Side-chain swaps in a nanobody against phage XkdN-like protein

The target is phage XkdN-like protein, possibly a single domain of it: MQEAFYKENAKAFRERECSIAPRFQRDGKEMLWKIRAISQAENAEIWKKSGEDPKRYESMVLAASVVFPDLKGADLQDSYGVMGAENLLEKMLTAGEFASLQEAVEAVNQ

The starting nanobody, numbered sequentially along its chain, is: QVQLVESGGGLVQVGGSLRLSCVVSGSEFRSAVVGWYRQAPGKRREMVADIYAFGFTDYAGSVKGRFTISRDNAKKTSYLQMNNVKPEDTGVYYCRLLLDGEYWGQGTQVTVSS

In silico complex, binder last:
């Protein structure tokens, strides 16, 4: 039935809580990351804003996909001495953790 | 040092299917945009499909709904599944890798016959 495709009857885009970087903990308990799907419209906009640079595009998609922790938070960025969510990810994560984030973002957009 | 090797081209009947492969070596693959372009005799090379990091895709209007681009990052390979082929799909199909520069394969011929 066509009404199932109306926005108000559709489920929201996928979000997942994922283990990305276990070394970030509170009270000895790992802080899970929250990752969201990107719409096709957001994807097209990010590609344009990246200057059609595949590496900038990749970083921008990663940053846009993270709901928690708040990568736009000034205090968080300051604690790593960077400006910008993309730069924050590269500074705060090990190479392996960064790869785990890439895989999680790929999975959520399937 | 970057090499792109296309395969899977050949003769295919109108309405048939064909799958092209592009294997990449000598370059990082996951972050790259991988594309398929085609060129018919006497015409400009035209975009057919692109696949981005994280699996987002873009298609030329003339192939949308009939062709599917995909990638396997572990194998550094992109695929173009061509379904319901038409005579206008005839041409040389090129794989394109965009990352720190632009790289092209040698092309593979696809010929659609009635």
């Amino acid at each position: 039935m066509q009404e199932a495709f109306y926005k108000e009857n559709a489920k929201a885009f996928r979000e997942r809580e994922c283990s990305i970087a276990p070394r970030f903990q509170r009270d000895g308990k790992e802080m899970l990351w929250k990752i969201r799907a990107i719409s096709q419209a957001e994807n097209a906009e990010i590609w344009k804003k990246s200057g059609e640079d595949p590496k900038r595009y990749e970083s921008m998609v990663l940053a846009a996909s993270v709901v928690f922790p708040d990568l736009k938070g000034a205090d968080l960025q300051d604690s790593y001495g960077v400006m910008g969510a993309e730069n924050l990810l590269e500074k705060m994560l090990t190479a392996g953790e960064f790869a785990s984030l890439q895989e999680a973002v790929e999975a959520v957009n399937q | 040092q970057v090499q792109l090797v296309e395969s899977g081209g050949g003769l295919v009947q109108v309405g048939g299917s064909l799958r092209l492969s592009c294997v990449v070596s000598g370059s990082e693959f996951r972050s790259a945009v991988v594309g398929w372009y085609r060129q018919a005799p006497g015409k400009r090379r035209e975009m057919v499909a692109d696949i981005y990091a994280f699996g987002f895709t873009d298609y030329a209007g003339s192939v949308k709904g009939r062709f599917t681009i995909s990638r396997d990052n572990a194998k550094k390979t992109s695929y173009l599944q061509m379904n319901n082929v038409k005579p206008e799909d005839t041409g040389v199909y090129y794989c394109r890798l965009l990352l720190d520069g632009e790289y092209w394969g040698q092309g593979t011929q696809v010929t659609v016959s009635s």

All structures and changes in binding described here are computed, and none has been checked by measurement.

The first mutant is p.Leu99Pro, in CDR3, where the binder's leucine packs against target Lys55. With this swap, predicted affinity falls sharply. No reliable pose emerges, so there are no new contacts to inspect. Proline restricts the backbone and may distort the loop. The starting sequence remains the working design.

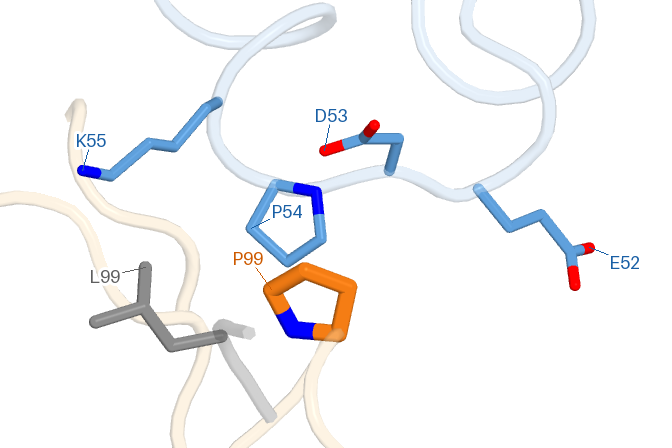
p.Leu99Pro laid onto the earlier pose near target Pro54 and Lys55, with the old side chain gray, the new one orange and target residues blue. Here and below, any dashes link polar atoms that lie close in one sampled model; the discussion ignores those that don't recur across predictions.

In CDR2, p.Phe54Ile replaces a ring that lies against target Glu58, Val61, Leu62, Gln102, Val105 and Glu106. The swap is predicted to be roughly affinity-neutral. Isoleucine keeps only Val61, Val105 and Glu106. Meanwhile, binder Arg30 trades its salt bridge with target Glu106 for hydrogen bonding and packing with Gln102, and binder Phe56 reaches target Gln40. These adjustments may offset the smaller side chain. Phe54 stays.

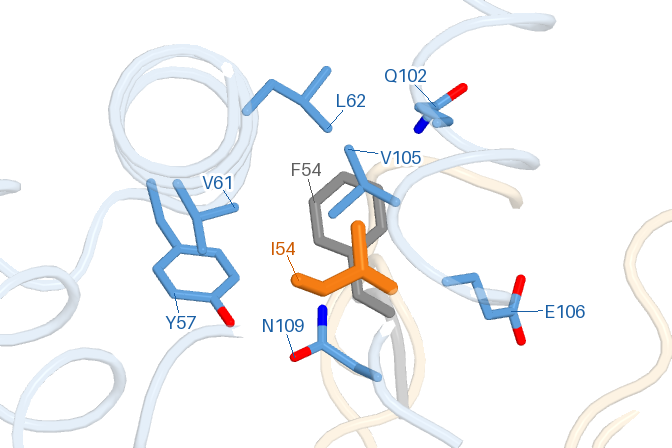
p.Phe54Ile among target Val61, Leu62, Gln102, Val105 and Glu106.

Next door, p.Gly55Arg adds a side chain where the binder has no steady target contact. The modelled interface is plausibly more stable. Arginine packs against target Glu106 and forms a salt bridge with it, probably because a long, positive side chain can reach an acid that glycine cannot. This mutant becomes the working design.

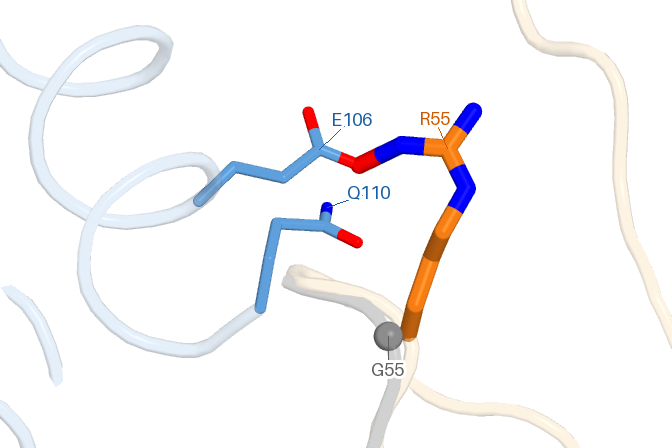
p.Gly55Arg with target Glu106 and Gln110.

In CDR1, p.Ala32Trp enlarges a residue that only grazes target Pro54. Computed affinity drops steeply, and the mutant cannot be placed on the target with confidence. The bulky indole may not fit without displacing the loop. Ala32 is kept.

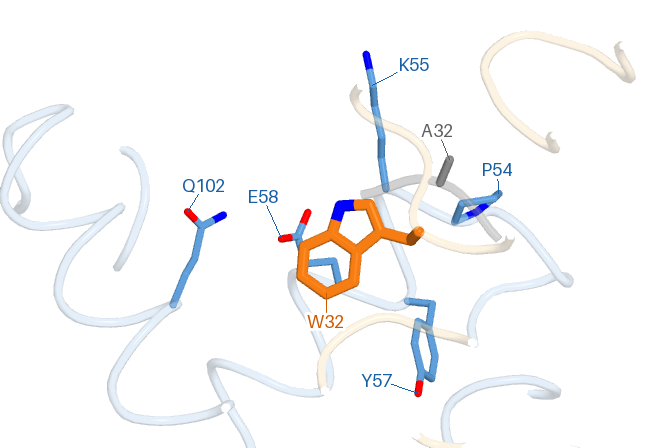
p.Ala32Trp laid onto the earlier pose near target Pro54, Lys55, Tyr57 and Glu58.

The swap p.Ser31Phe removes a CDR1 hydroxyl that hydrogen-bonds to target Glu58. It is predicted to be strongly affinity-reducing. The ring packs against target Lys55 and Glu58, but the hydrogen bond is gone and binder Leu99 loses touch with Lys55. Nonpolar packing seems a poor substitute for a polar partner to this carboxylate, and the swap is dropped.

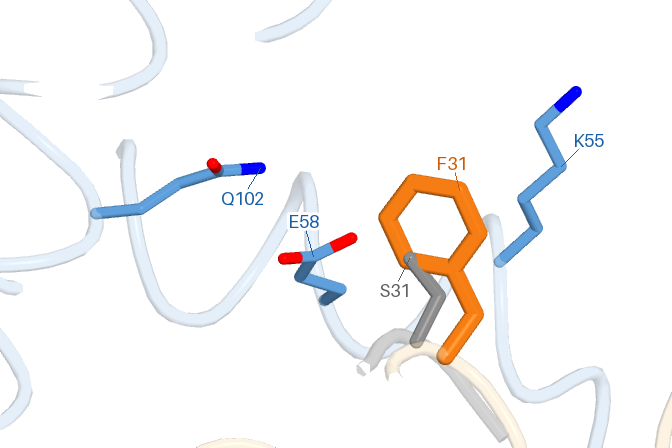
p.Ser31Phe with target Lys55, Glu58 and Gln102.

With p.Ser31Leu, an aliphatic side chain replaces the same hydrogen bond donor to target Glu58. The modelled interface is plausibly much less stable. Leucine rests against Glu58 without bonding to it, and binder Ala53 loses its own contact there. The trouble therefore seems to go beyond aromatic rings, to added bulk and the missing hydroxyl. Ser31 stays.

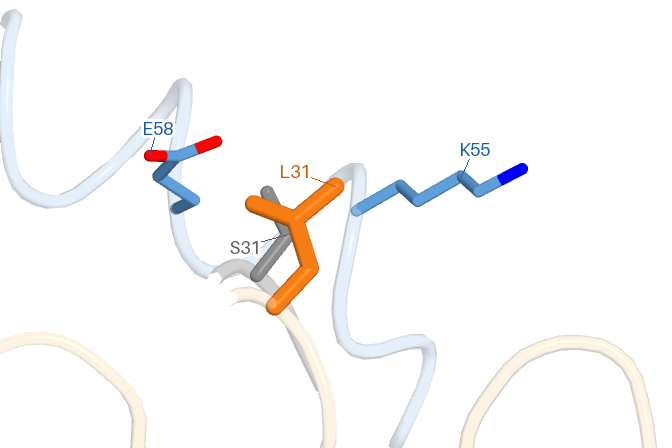
p.Ser31Leu with target Lys55 and Glu58.

The swap p.Arg55Glu reverses the charge of the binder residue paired with target Glu106. Predicted affinity falls a long way. The new glutamate sits close to Glu106, so repulsion probably replaces attraction, and a new hydrogen bond from binder Asn73 to Glu106 does not make up for it. The working design keeps Arg55.

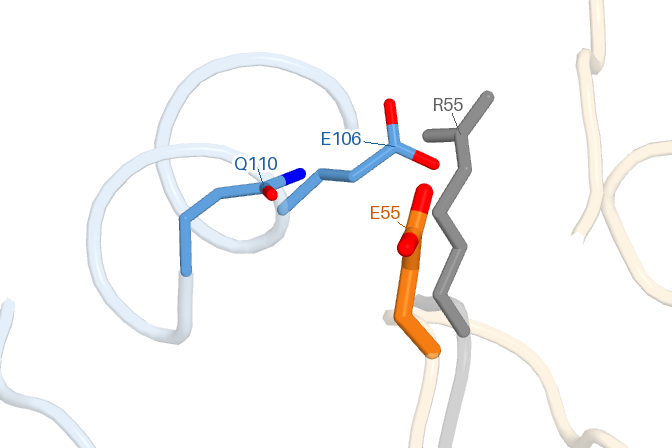
p.Arg55Glu with target Glu106 and Gln110.

In CDR2, p.Tyr52Ala removes a ring that packs against target Trp47 and Tyr57. The computed effect is affinity-reducing. Alanine still touches Tyr57 but no longer reaches Trp47, suggesting that the ring earns its place by covering this aromatic patch. Tyr52 is retained.

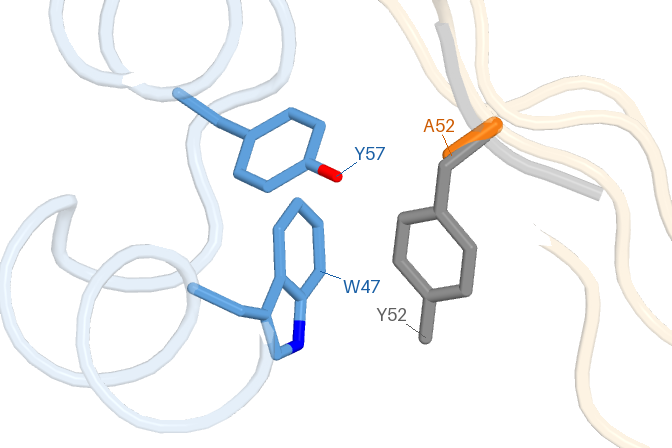
p.Tyr52Ala with target Trp47 and Tyr57.

The swap p.Phe56Tyr adds a hydroxyl to a CDR2 ring lying against target Ile38, Asn43 and Asn109. The predicted interface is plausibly more stable. Tyrosine keeps that packing, adds target Val61 and hydrogen-bonds to the backbone of Ile38. The binder's backbone also gains hydrogen bonds, from Phe54 to target Asn109 and from Thr57 to target Gln40. The hydroxyl may anchor the ring and help seat the whole loop. This swap joins Arg55 in the working design.

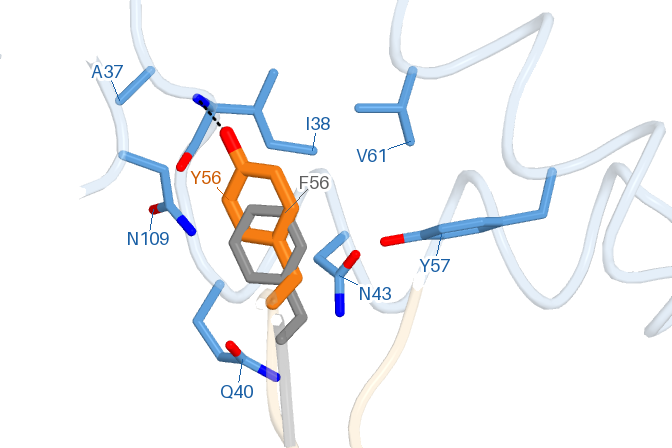
p.Phe56Tyr with target Ile38, Gln40, Asn43, Val61 and Asn109.

Back in CDR1, p.Glu28Ser shortens a residue that formed a salt bridge with target Lys55 in the starting design but now only brushes it. Predicted affinity is essentially preserved. Serine makes no steady target contact, so the glutamate was probably contributing little. The working design is unchanged.

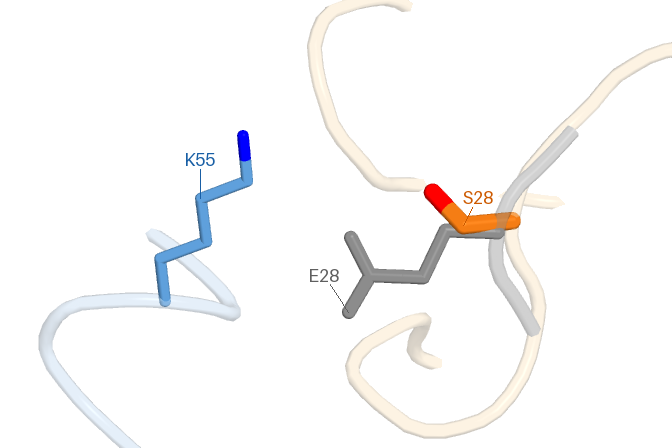
p.Glu28Ser with target Lys55.

In CDR2, p.Ala53Asp puts a carboxylate where the binder's methyl group packs against target Glu58. This is predicted to be a severely affinity-reducing change. No trustworthy pose is found, but crowding one acid against another is a likely cause. Ala53 stays.

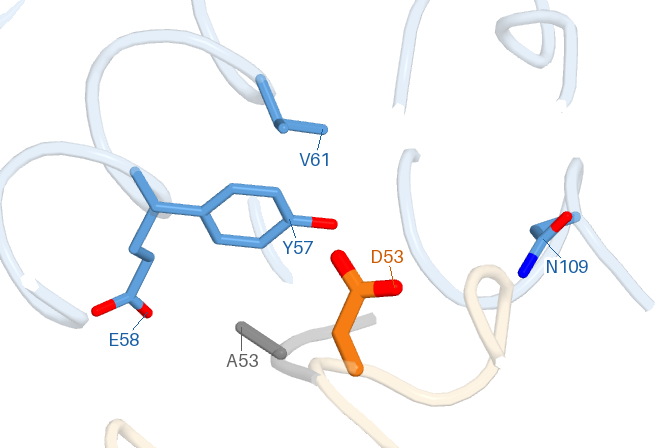
p.Ala53Asp laid onto the earlier pose near target Tyr57, Glu58, Val61 and Asn109.

The swap p.Tyr56Thr shrinks the binder residue that bonds to the backbone of target Ile38 and packs against Ile38, Asn43, Val61 and Asn109. The modelled interface is plausibly far less stable. Threonine still touches Ile38 and Asn43 and hydrogen-bonds to target Asn43 and Tyr57, while binder Asp100 gains a salt bridge with target Lys55. However, the Ile38 backbone bond, the packing on Val61 and Asn109, and the bond from binder Phe54 to Asn109 all vanish. A hydroxyl apparently needs the ring's reach and surface to help here, so Tyr56 is kept.

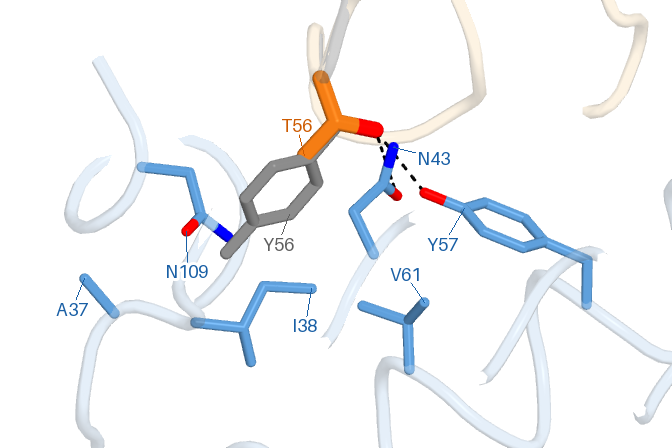
p.Tyr56Thr with target Ile38, Asn43, Tyr57, Val61 and Asn109.

With p.Ser31Asp, the binder's hydrogen bond donor to target Glu58 becomes an acid. Computed affinity plunges, and no dependable pose results. Aspartate probably repels Glu58 and, like phenylalanine and leucine, cannot supply the hydroxyl that this position seems to need. Serine remains.

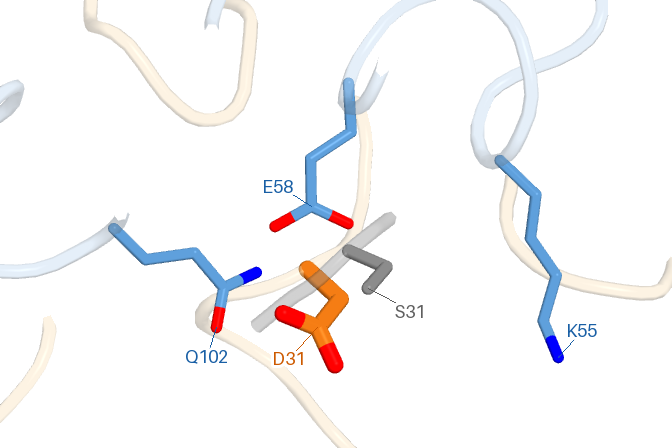
p.Ser31Asp with target Lys55, Glu58 and Gln102.

The swap p.Glu28Tyr places a ring at the CDR1 position that only skims target Lys55. It is predicted to be strongly affinity-reducing. Tyrosine has no steady target contact, but neither did the tolerated serine, so the contacts do not explain the loss. Glu28 stays.

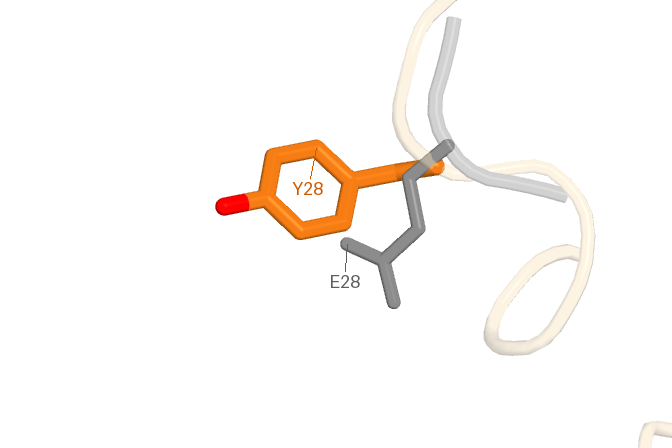
p.Glu28Tyr, with the old binder laid onto the new pose and no target residue close enough to draw.

With p.Tyr52Arg, a flexible, positive side chain replaces the binder's ring against target Trp47 and Tyr57. The computed interface is plausibly much less stable. Arginine touches both aromatics, yet its neighbours suffer: binder Phe54 loses its backbone bond to target Asn109, Arg55 stops packing on target Glu106, and Tyr56 exchanges its bond to the target Ile38 backbone for one to Asn109. Together with the alanine result, this suggests that tyrosine's shape both covers the patch and positions CDR2. Tyr52 is kept.

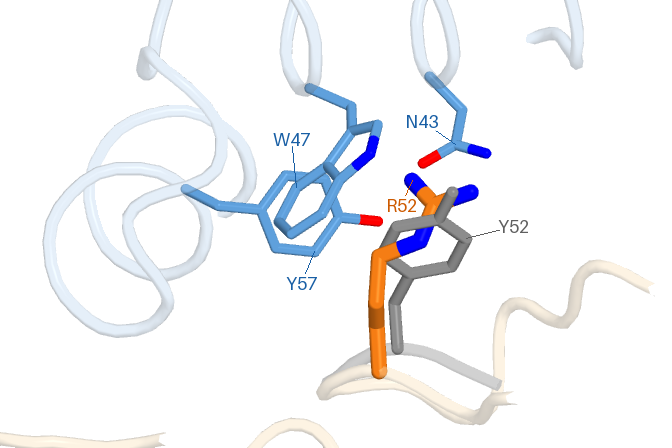
p.Tyr52Arg with target Asn43, Trp47 and Tyr57.

The swap p.Asp58Glu lengthens a CDR2 acid that makes only glancing contact with target Gln40. Predicted affinity holds about level. Glutamate's contact is just as marginal, so the extra length appears to bring nothing. Asp58 stays.

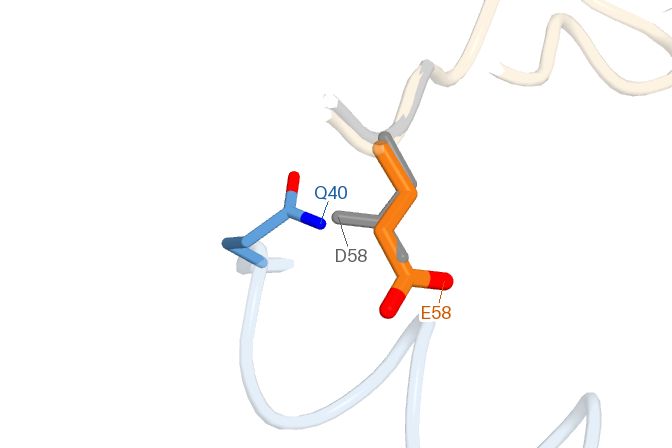
p.Asp58Glu with target Gln40.

The best design overall is p.Gly55Arg/p.Phe56Tyr, which has a confidently modelled interface and is predicted to bind far better than the start. Its sequence is: QVQLVESGGGLVQVGGSLRLSCVVSGSEFRSAVVGWYRQAPGKRREMVADIYAFRYTDYAGSVKGRFTISRDNAKKTSYLQMNNVKPEDTGVYYCRLLLDGEYWGQGTQVTVSS

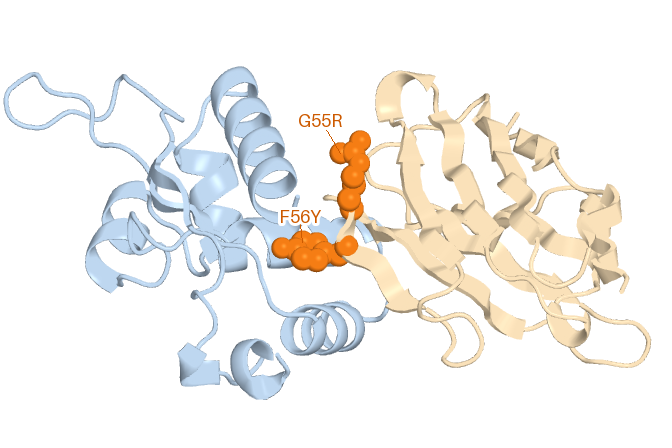
The whole final complex, with the target pale blue, the binder pale orange and the side chains from p.Gly55Arg/p.Phe56Tyr as orange spheres.

Against this largely helical site, the predictions favor an interface centred on CDR2. They favor tyrosine at binder position 52, covering target Trp47 and Tyr57, and a hydrophobic residue at 54, phenylalanine or isoleucine, against target Val61 and Val105. Position 55 does best with arginine facing target Glu106, and position 56 with tyrosine, whose ring packs while its hydroxyl can reach the target backbone at Ile38. Beside target Glu58, the preference is for small, uncharged binder residues: serine at 31 to donate a hydrogen bond and alanine at 53. Binder Arg30 also pairs with target Glu106, and binder Val33 and Leu98 pack on target Trp47 and Pro54, though none of these was varied.

The predictions argue against acids at binder positions 31, 53 and 55, which face target glutamates, and against bulky side chains at 31 and 32, giving up the ring at 52 or 56, and proline at 99. Peripheral positions 28 and 58 accept modest swaps without predicted gain, but the result for tyrosine at 28 warns that a residue with little target contact is not necessarily free to change.